# Fitting a minibinder to a Psychrosphaera response regulator

The binder covers a patch of helices and loops on its target, a response regulator from Psychrosphaera, where hydrophobic side chains lie beside several acidic residues and a lysine. The binder has 64 residues and forms two helices.

Target sequence: MKKIKILLVDDEEFNFEMLALSLGERFELCYVSSGQKALQKTIVNKPDILLLDVCMPGIDGYDTCRLLKNTPETSQIPVIMLSGLEAETDKKEGFAAGCDDYVTKPFDMTELIEKIERYTVKKK

Starting binder: PSRAELRRMIRRATIELEWQWKVVGYLEESAKARGLLDEETIESAFAVLRERRRVIERMKEQLQ

In silico complex, binder last:
Amino acid sequence: MKKIKILLVDDEEFNFEMLALSLGERFELCYVSSGQKALQKTIVNKPDILLLDVCMPGIDGYDTCRLLKNTPETSQIPVIMLSGLEAETDKKEGFAAGCDDYVTKPFDMTELIEKIERYTVKKK
Amino acid sequence: PSRAELRRMIRRATIELEWQWKVVGYLEESAKARGLLDEETIESAFAVLRERRRVIERMKEQLQ
């Protein structure tokens, strides 16, 4: 059975390193460090789900989500936004950008895993 | 940076650190449960988080 493939879009490599170690037994975790690179990586990598950080320099998570959802090759892939300080504003803007769900920092890993499985289990 | 900017930086860094702490804690617990604990990697991750905590404390001192 193929592992569920996750693409993390987050400008902090430490977050990728920690999540890759935490999730690597259950999931295949891939990474880009910026929203600018996210579309091309998504097209090439064809992940089952994206985890998309809201706060990134340059193109932010909202603009990145809009781009993914407006691109036919990637529009079907679920996007979970990872939000922080401005959680209510981030939530409204994220859903306007087309995200499928939200996780508010700081979050428990159990919560994140449950959401990932919710959006990917039906693909078996 | 202005006092308002510094406060915002501190809050954002604090939330990120709390999240990172939960992720590393999860990694440690799941690795123990499976008998796959790499203590050096776990300690290295916590060392990063402790240093980030010190940076946040220094930023808070600048508000004084």
């Amino acid at each position: 059975m193929k592992k569920i493939k996750i693409l993390l879009v987050d400008d902090e490599e430490f977050n990728f390193e920690m999540l890759a170690l935490s999730l690597g037994e259950r999931f295949e975790l891939c990474y880009v460090s910026s929203g600018q690179k996210a579309l091309q990586k998504t097209i090439v990598n064809k992940p089952d789900i994206l985890l998309l950080d809201v706060c990134m320099p340059g193109i932010d998570g909202y603009d990145t989500c809009r781009l993914l959802k407006n691109t036919p090759e990637t529009s079907q892939i679920p996007v979970i936004m990872l939000s922080g300080l401005e959680a209510e504003t981030d939530k409204k803007e994220g859903f306007a950008a087309g995200c499928d769900d939200y996780v508010t920092k700081p979050f428990d890993m159990t919560e994140l895993i449950e959401k990932i499985e919710r959006y990917t289990v039906k693909k078996k | 940076p202005s006092r308002a900017e510094l406060r915002r930086m501190i809050r954002r860094a604090t939330i990120e650190l709390e999240w990172q702490w939960k992720v590393v804690g999860y990694l440690e617990e799941s690795a123990k449960a499976r008998g796959l604990l790499d203590e050096e990697t776990i300690e290295s991750a916590f060392a990063v988080l402790r240093e980030r905590r010190r940076v946040i404390e220094r930023m808070k001192e600048q508000l004084q």

All structures and outcomes here are computed predictions, and none has been checked by experiment. Each design is compared with the template, the best binder so far. Substitutions always refer to the binder.

## G25I, A45Q and V55A

Problem: What do G25I in helix 1 and A45Q and V55A in helix 2 do?

Solution: They are predicted to improve binding, and this design becomes the template. Ala45 touches only target Phe14, whereas Gln45 also reaches Met18 and Leu21. Positions 25 and 55 make no lasting target contact, so the longer glutamine is a plausible contributor, though its effect is not isolated.

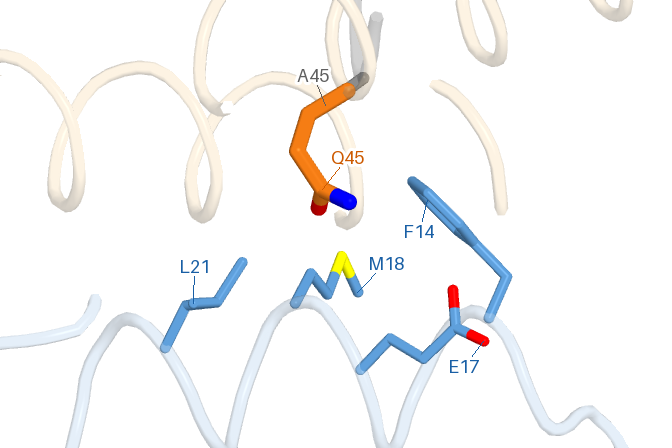
A45Q beside target Phe14, Met18 and Leu21, with the old side chain gray, the new one orange and target residues blue. Here and below, any dashes link polar atoms that lie close in one sampled model; a bond that most other predictions lack is treated as absent in the text.

## Q20F and V23W

Problem: How does helix 1 take the aromatic substitutions Q20F and V23W?

Solution: The pair is predicted to impair binding severely. In the template, Gln20 hydrogen-bonds to target Asn15, and Val23 rests against target Met18, Leu19 and Met109. The variant cannot be placed reliably, so crowding by the rings is only an inference.

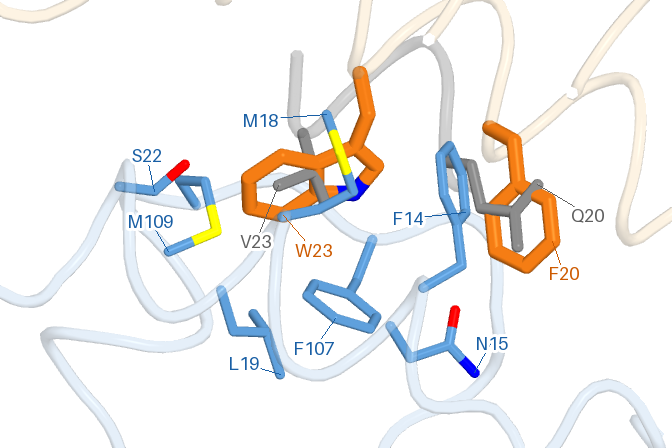
Q20F and V23W near target Phe14, Asn15, Met18 and Met109.

## E16Q, Y26E and R34Q

Problem: What follows from E16Q, Y26E and R34Q, which rearrange charges along helix 1?

Solution: Predicted binding is about unchanged, and the template stays. Gln16 trades a salt bridge to target Lys105 for hydrogen bonds to Lys105 and Glu12, and removes a negative charge near target Asp10. Glu26 hydrogen-bonds to the backbone of target Met109 but approaches the like-charged Asp108, while Gln34 loses the salt bridge to target Glu25. Gains and losses may cancel.

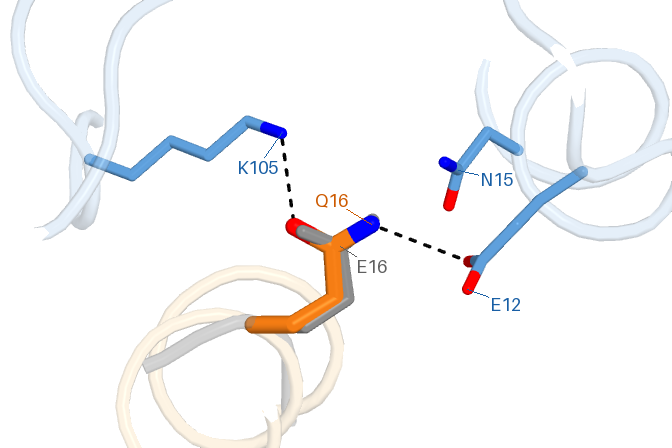
E16Q with target Glu12, Asn15 and Lys105.

## I15F and Y26E

Problem: What if Y26E is paired with I15F, also in helix 1?

Solution: This combination is predicted to impair binding. Phe15 adds target Leu85 to the isoleucine's contacts with Gly84 and Lys105. Glu26, however, gives up the tyrosine's packing against target Ser22, Met109 and Ile113 and again sits near Asp108, which may outweigh the addition.

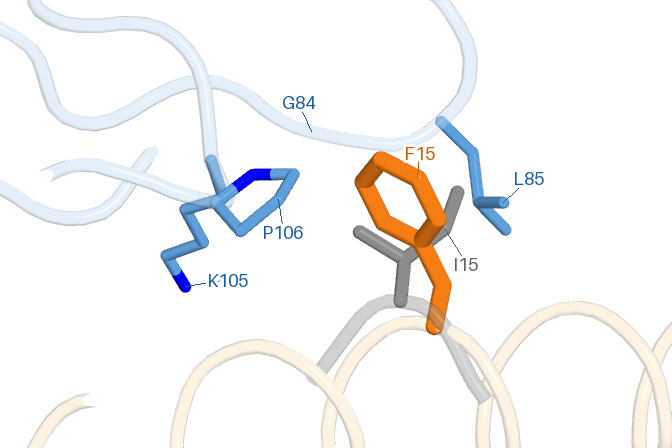
I15F beside target Gly84, Leu85 and Lys105.

## V23A, Y26V and R34N

Problem: How do the smaller side chains of V23A, Y26V and R34N fare in helix 1?

Solution: They are predicted to impair binding greatly. Ala23 keeps target Met18 but loses Leu19 and Met109, and neither Val26 nor Asn34 holds a target contact. The shorter residues probably leave hydrophobic surface uncovered.

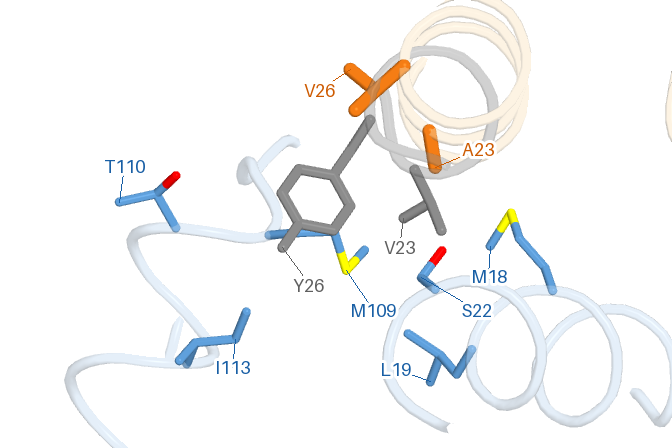
V23A and Y26V facing target Met18, Leu19, Met109 and Ile113.

## Q20L and Y26F

Problem: What happens when Q20L and Y26F make helix 1 more hydrophobic?

Solution: A large impairment of binding is predicted. Leu20 still lies against target Phe14 and Met18 but cannot hydrogen-bond to Asn15. Phe26 keeps target Met109 and Ile113 but loses Ser22. Either missing polar group could matter.

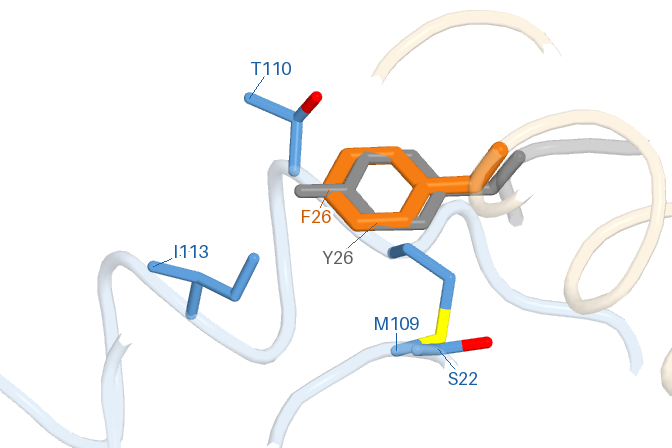
Y26F with target Ser22, Met109 and Ile113.

## V23Y, R34N and T41V

Problem: What comes of V23Y and R34N in helix 1 with T41V in helix 2?

Solution: Together they are predicted to impair binding sharply. Tyr23 keeps the valine's partners and adds hydrogen bonds to target Ser22 and the Met18 backbone, and Val41 still meets target Leu21. But Asn34 loses target Glu25, and binder Ile15, Glu18 and Trp19 all lose packing, suggesting that the bulky tyrosine displaces the helix.

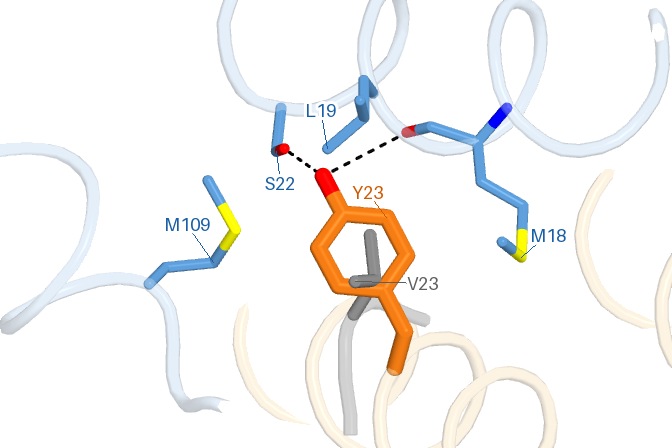
V23Y among target Met18, Leu19, Ser22 and Met109.

## E18G, Q20N and L49A

Problem: What is the effect of shortening side chains on both helices with E18G, Q20N and L49A?

Solution: The set is predicted to impair binding severely, with no dependable bound arrangement. In the template, Glu18 touches target Pro106, Gln20 bonds to target Asn15, and Leu49 covers target Phe14. The replacements may fall short of these partners, and glycine may also destabilize the helix.

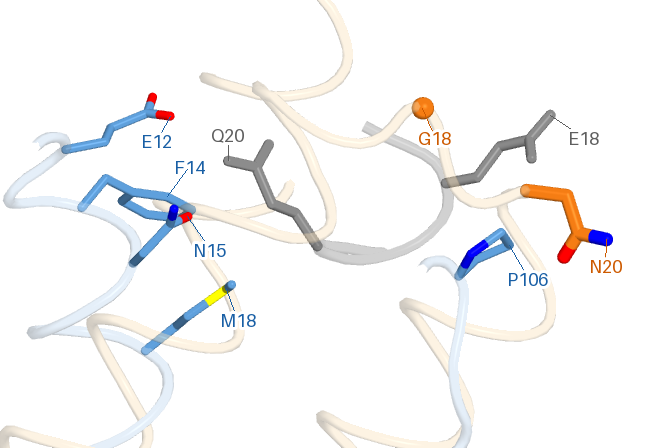
Q20N and E18G, overlaid on the template's pose, near target Phe14, Asn15 and Pro106.

## E18Y and Y26D

Problem: How does binding respond to E18Y and Y26D in helix 1?

Solution: It is predicted to be greatly impaired. Glu18 normally meets target Pro106, and Tyr26 covers target Met109 and Ile113. The variant's placement is uncertain, but a short, charged aspartate seems ill suited to that hydrophobic spot near target Asp108.

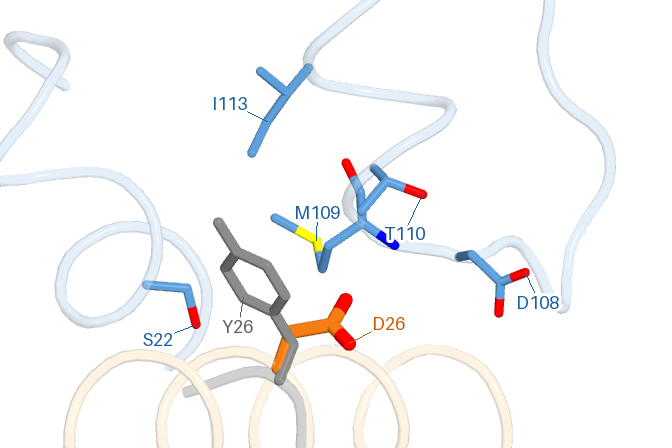
Y26D, overlaid on the template's pose, beside target Asp108, Met109 and Ile113.

## I15Y and L27F

Problem: What do the rings introduced into helix 1 by I15Y and L27F bring?

Solution: They are predicted to impair binding. Tyr15 gains target Leu85, and Phe27 keeps the leucine's partners, target Leu21 and Ser22. Binder Glu16 loses its hydrogen bond to target Asn15, but the contacts offer no clear explanation.

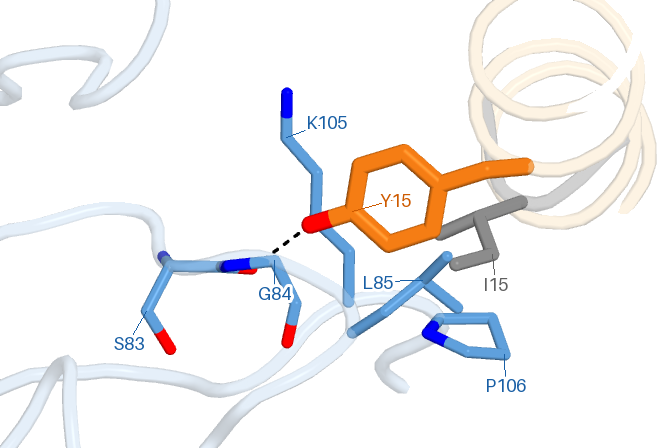
I15Y near target Gly84, Leu85 and Lys105.

## L27V, Q45E and L49F

Problem: How does L27V in helix 1 work with Q45E and L49F in helix 2?

Solution: The design is predicted to impair binding strongly and has no trustworthy docking position. The original residues together cover target Phe14, Met18, Leu21 and Ser22. Altered shapes may spoil that fit, and Glu45 could be repelled by target Glu17.

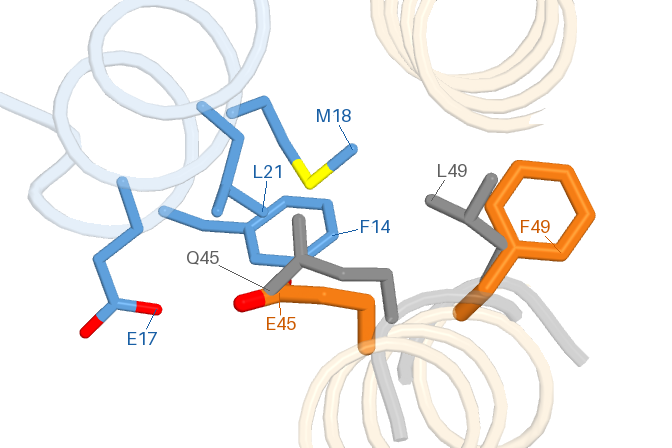
Q45E and L49F with target Phe14, Glu17, Met18 and Leu21.

## T41L, F46Y and R58A

Problem: What results from T41L, F46Y and R58A, all in helix 2?

Solution: Binding is predicted to stay much the same, so the template is retained. Leu41 touches target Leu21 as the threonine does, and positions 46 and 58 have no consistent target partner before or after.

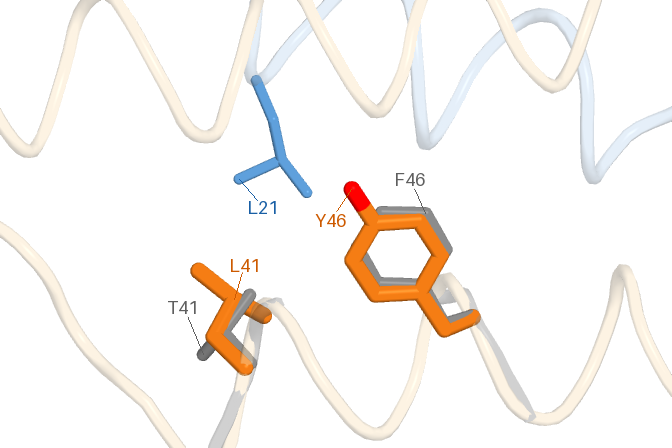
T41L and F46Y shown with target Leu21.

## W19I and R52H

Problem: What happens with W19I in helix 1 and R52H in helix 2?

Solution: These substitutions are predicted to impair binding heavily. Trp19 spans the target from Asn15, Met18 and Leu19 to the loop residues Lys105, Pro106 and Phe107, while Arg52 forms a salt bridge with target Glu12. No reliable complex emerges, but isoleucine probably cannot fill that space, nor histidine keep that charge pairing.

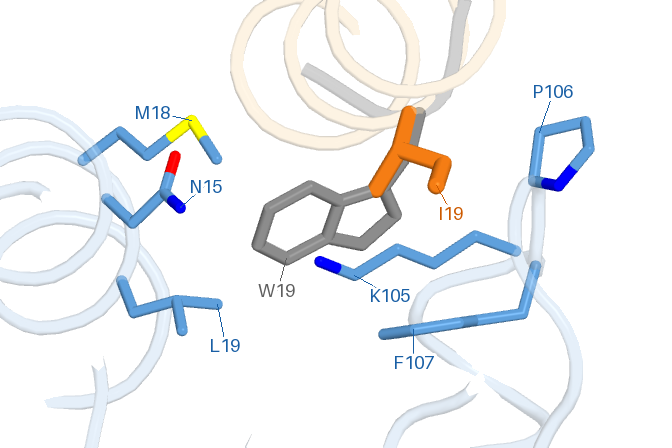
W19I, overlaid on the template's pose, among target Asn15, Leu19, Pro106 and Phe107.

## V23W, R34F and R52F

Problem: How do the aromatic substitutions V23W, R34F and R52F, spread over both helices, perform?

Solution: Severely impaired binding is predicted, and the new contacts cannot be assigned. Phenylalanines cannot reproduce the arginines' salt bridges to target Glu25 and Glu12, and tryptophan may overfill the valine's place beside target Met18 and Met109.

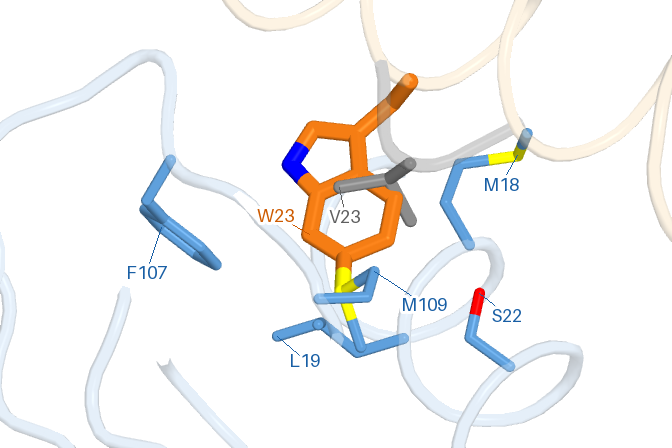
V23W near target Met18, Leu19 and Met109.

## K22Y, L27N and Q45L

Problem: What do K22Y and L27N in helix 1 do alongside Q45L in helix 2?

Solution: They are predicted to impair binding. Tyr22 loses the lysine's salt bridge to target Asp108, and Leu45 keeps target Phe14 but not Met18 or Leu21. Asn27 adds hydrogen bonds to target Ser22 and the Met18 backbone, apparently too little to compensate.

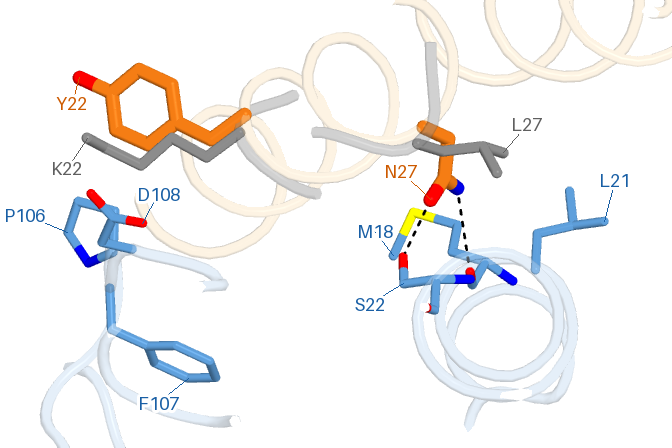
L27N and K22Y with target Met18, Ser22, Pro106 and Asp108.

## L36Y and R52K

Problem: What follows from L36Y in the binder's loop and R52K in helix 2?

Solution: The pair is predicted to improve binding and is carried into the new template. Lys52 preserves the arginine's salt bridge to target Glu12 and its packing against Phe14. Leu36 only grazes target Glu25, and Tyr36 has no lasting contact. Binder Gln20 gains a hydrogen bond to target Glu12, but this also appears in poorer designs, so the contacts leave the gain unexplained.

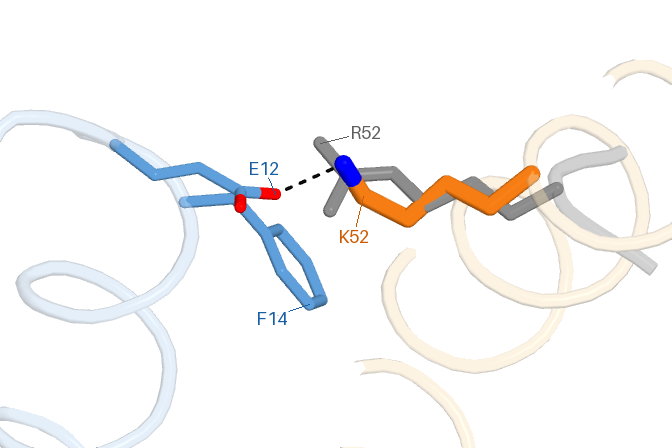
R52K beside target Glu12 and Phe14.

## W21Y and Y26F

Problem: How do the ring exchanges W21Y and Y26F in helix 1 affect the new template?

Solution: They are predicted to impair binding greatly. Position 21 stays off the interface, and Phe26 retains target Ser22, Met109 and Ile113, so the contacts do not show why. Both designs containing Y26F fare badly, hinting that the hydroxyl matters, although neither isolates it.

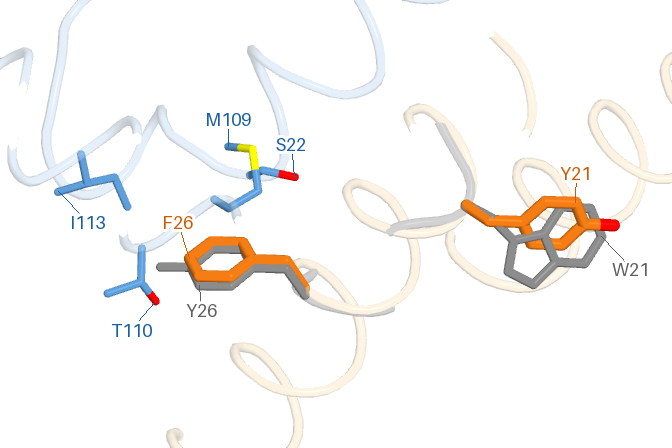
Y26F and W21Y shown with target Ser22, Met109 and Ile113.

## Q20T and Q45V

Problem: What if Q20T and Q45V replace a glutamine on each helix?

Solution: This is predicted to impair binding sharply. Thr20 still touches target Phe14 and Met18 but loses the hydrogen bonds to Glu12 and Asn15. Val45 merely brushes target Phe14 and Met18 and misses Leu21. Both replacements probably lack reach, and their branching near the backbone is generally less favorable in helices.

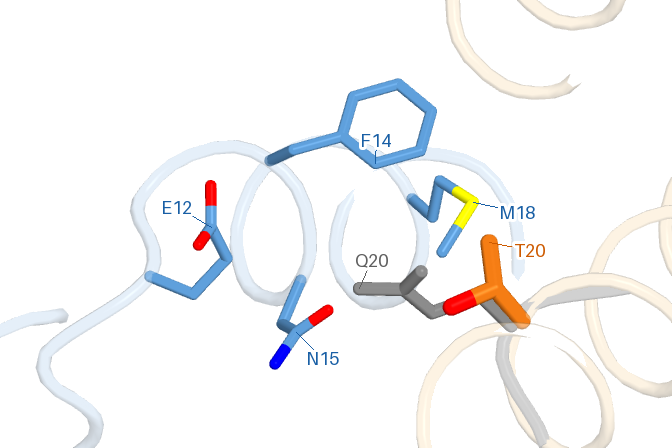
Q20T near target Glu12, Phe14, Asn15 and Met18.

## What this target wants from a binder

The best design carries G25I, L36Y, A45Q, R52K and V55A, which together are predicted to improve binding greatly over the start.

Final binder: PSRAELRRMIRRATIELEWQWKVVIYLEESAKARGYLDEETIESQFAVLREKRRAIERMKEQLQ

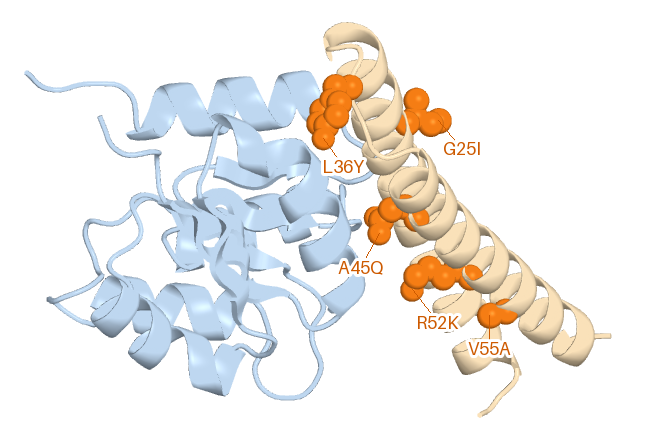
The final complex, with the target pale blue, the binder pale orange and side chains that differ from the start as orange spheres.

Because every design combines substitutions, preferences at single positions are inferences. On binder helix 1, the predictions favor a broad tryptophan at 19, a compact valine at 23 and tyrosine at 26 over the target's hydrophobic surface around Met18, Leu19 and Met109, flanked by aliphatic residues at 15 and 27. Glutamine suits position 20, where it combines packing with hydrogen bonds to target Glu12 and Asn15.

On helix 2, they favor glutamine at 45 and leucine at 49 around target Phe14. Positive side chains at binder positions 22 and 52 complement target Asp108 and Glu12, whereas the salt bridges from positions 16 and 34 appear more negotiable.

The predictions disfavor enlarging or shrinking binder Val23, replacing Gln20 with shorter or hydrophobic residues, trimming Trp19, removing the Tyr26 hydroxyl, and adding aromatic bulk to the interface. Extra contacts at one position help little when established ones are lost elsewhere.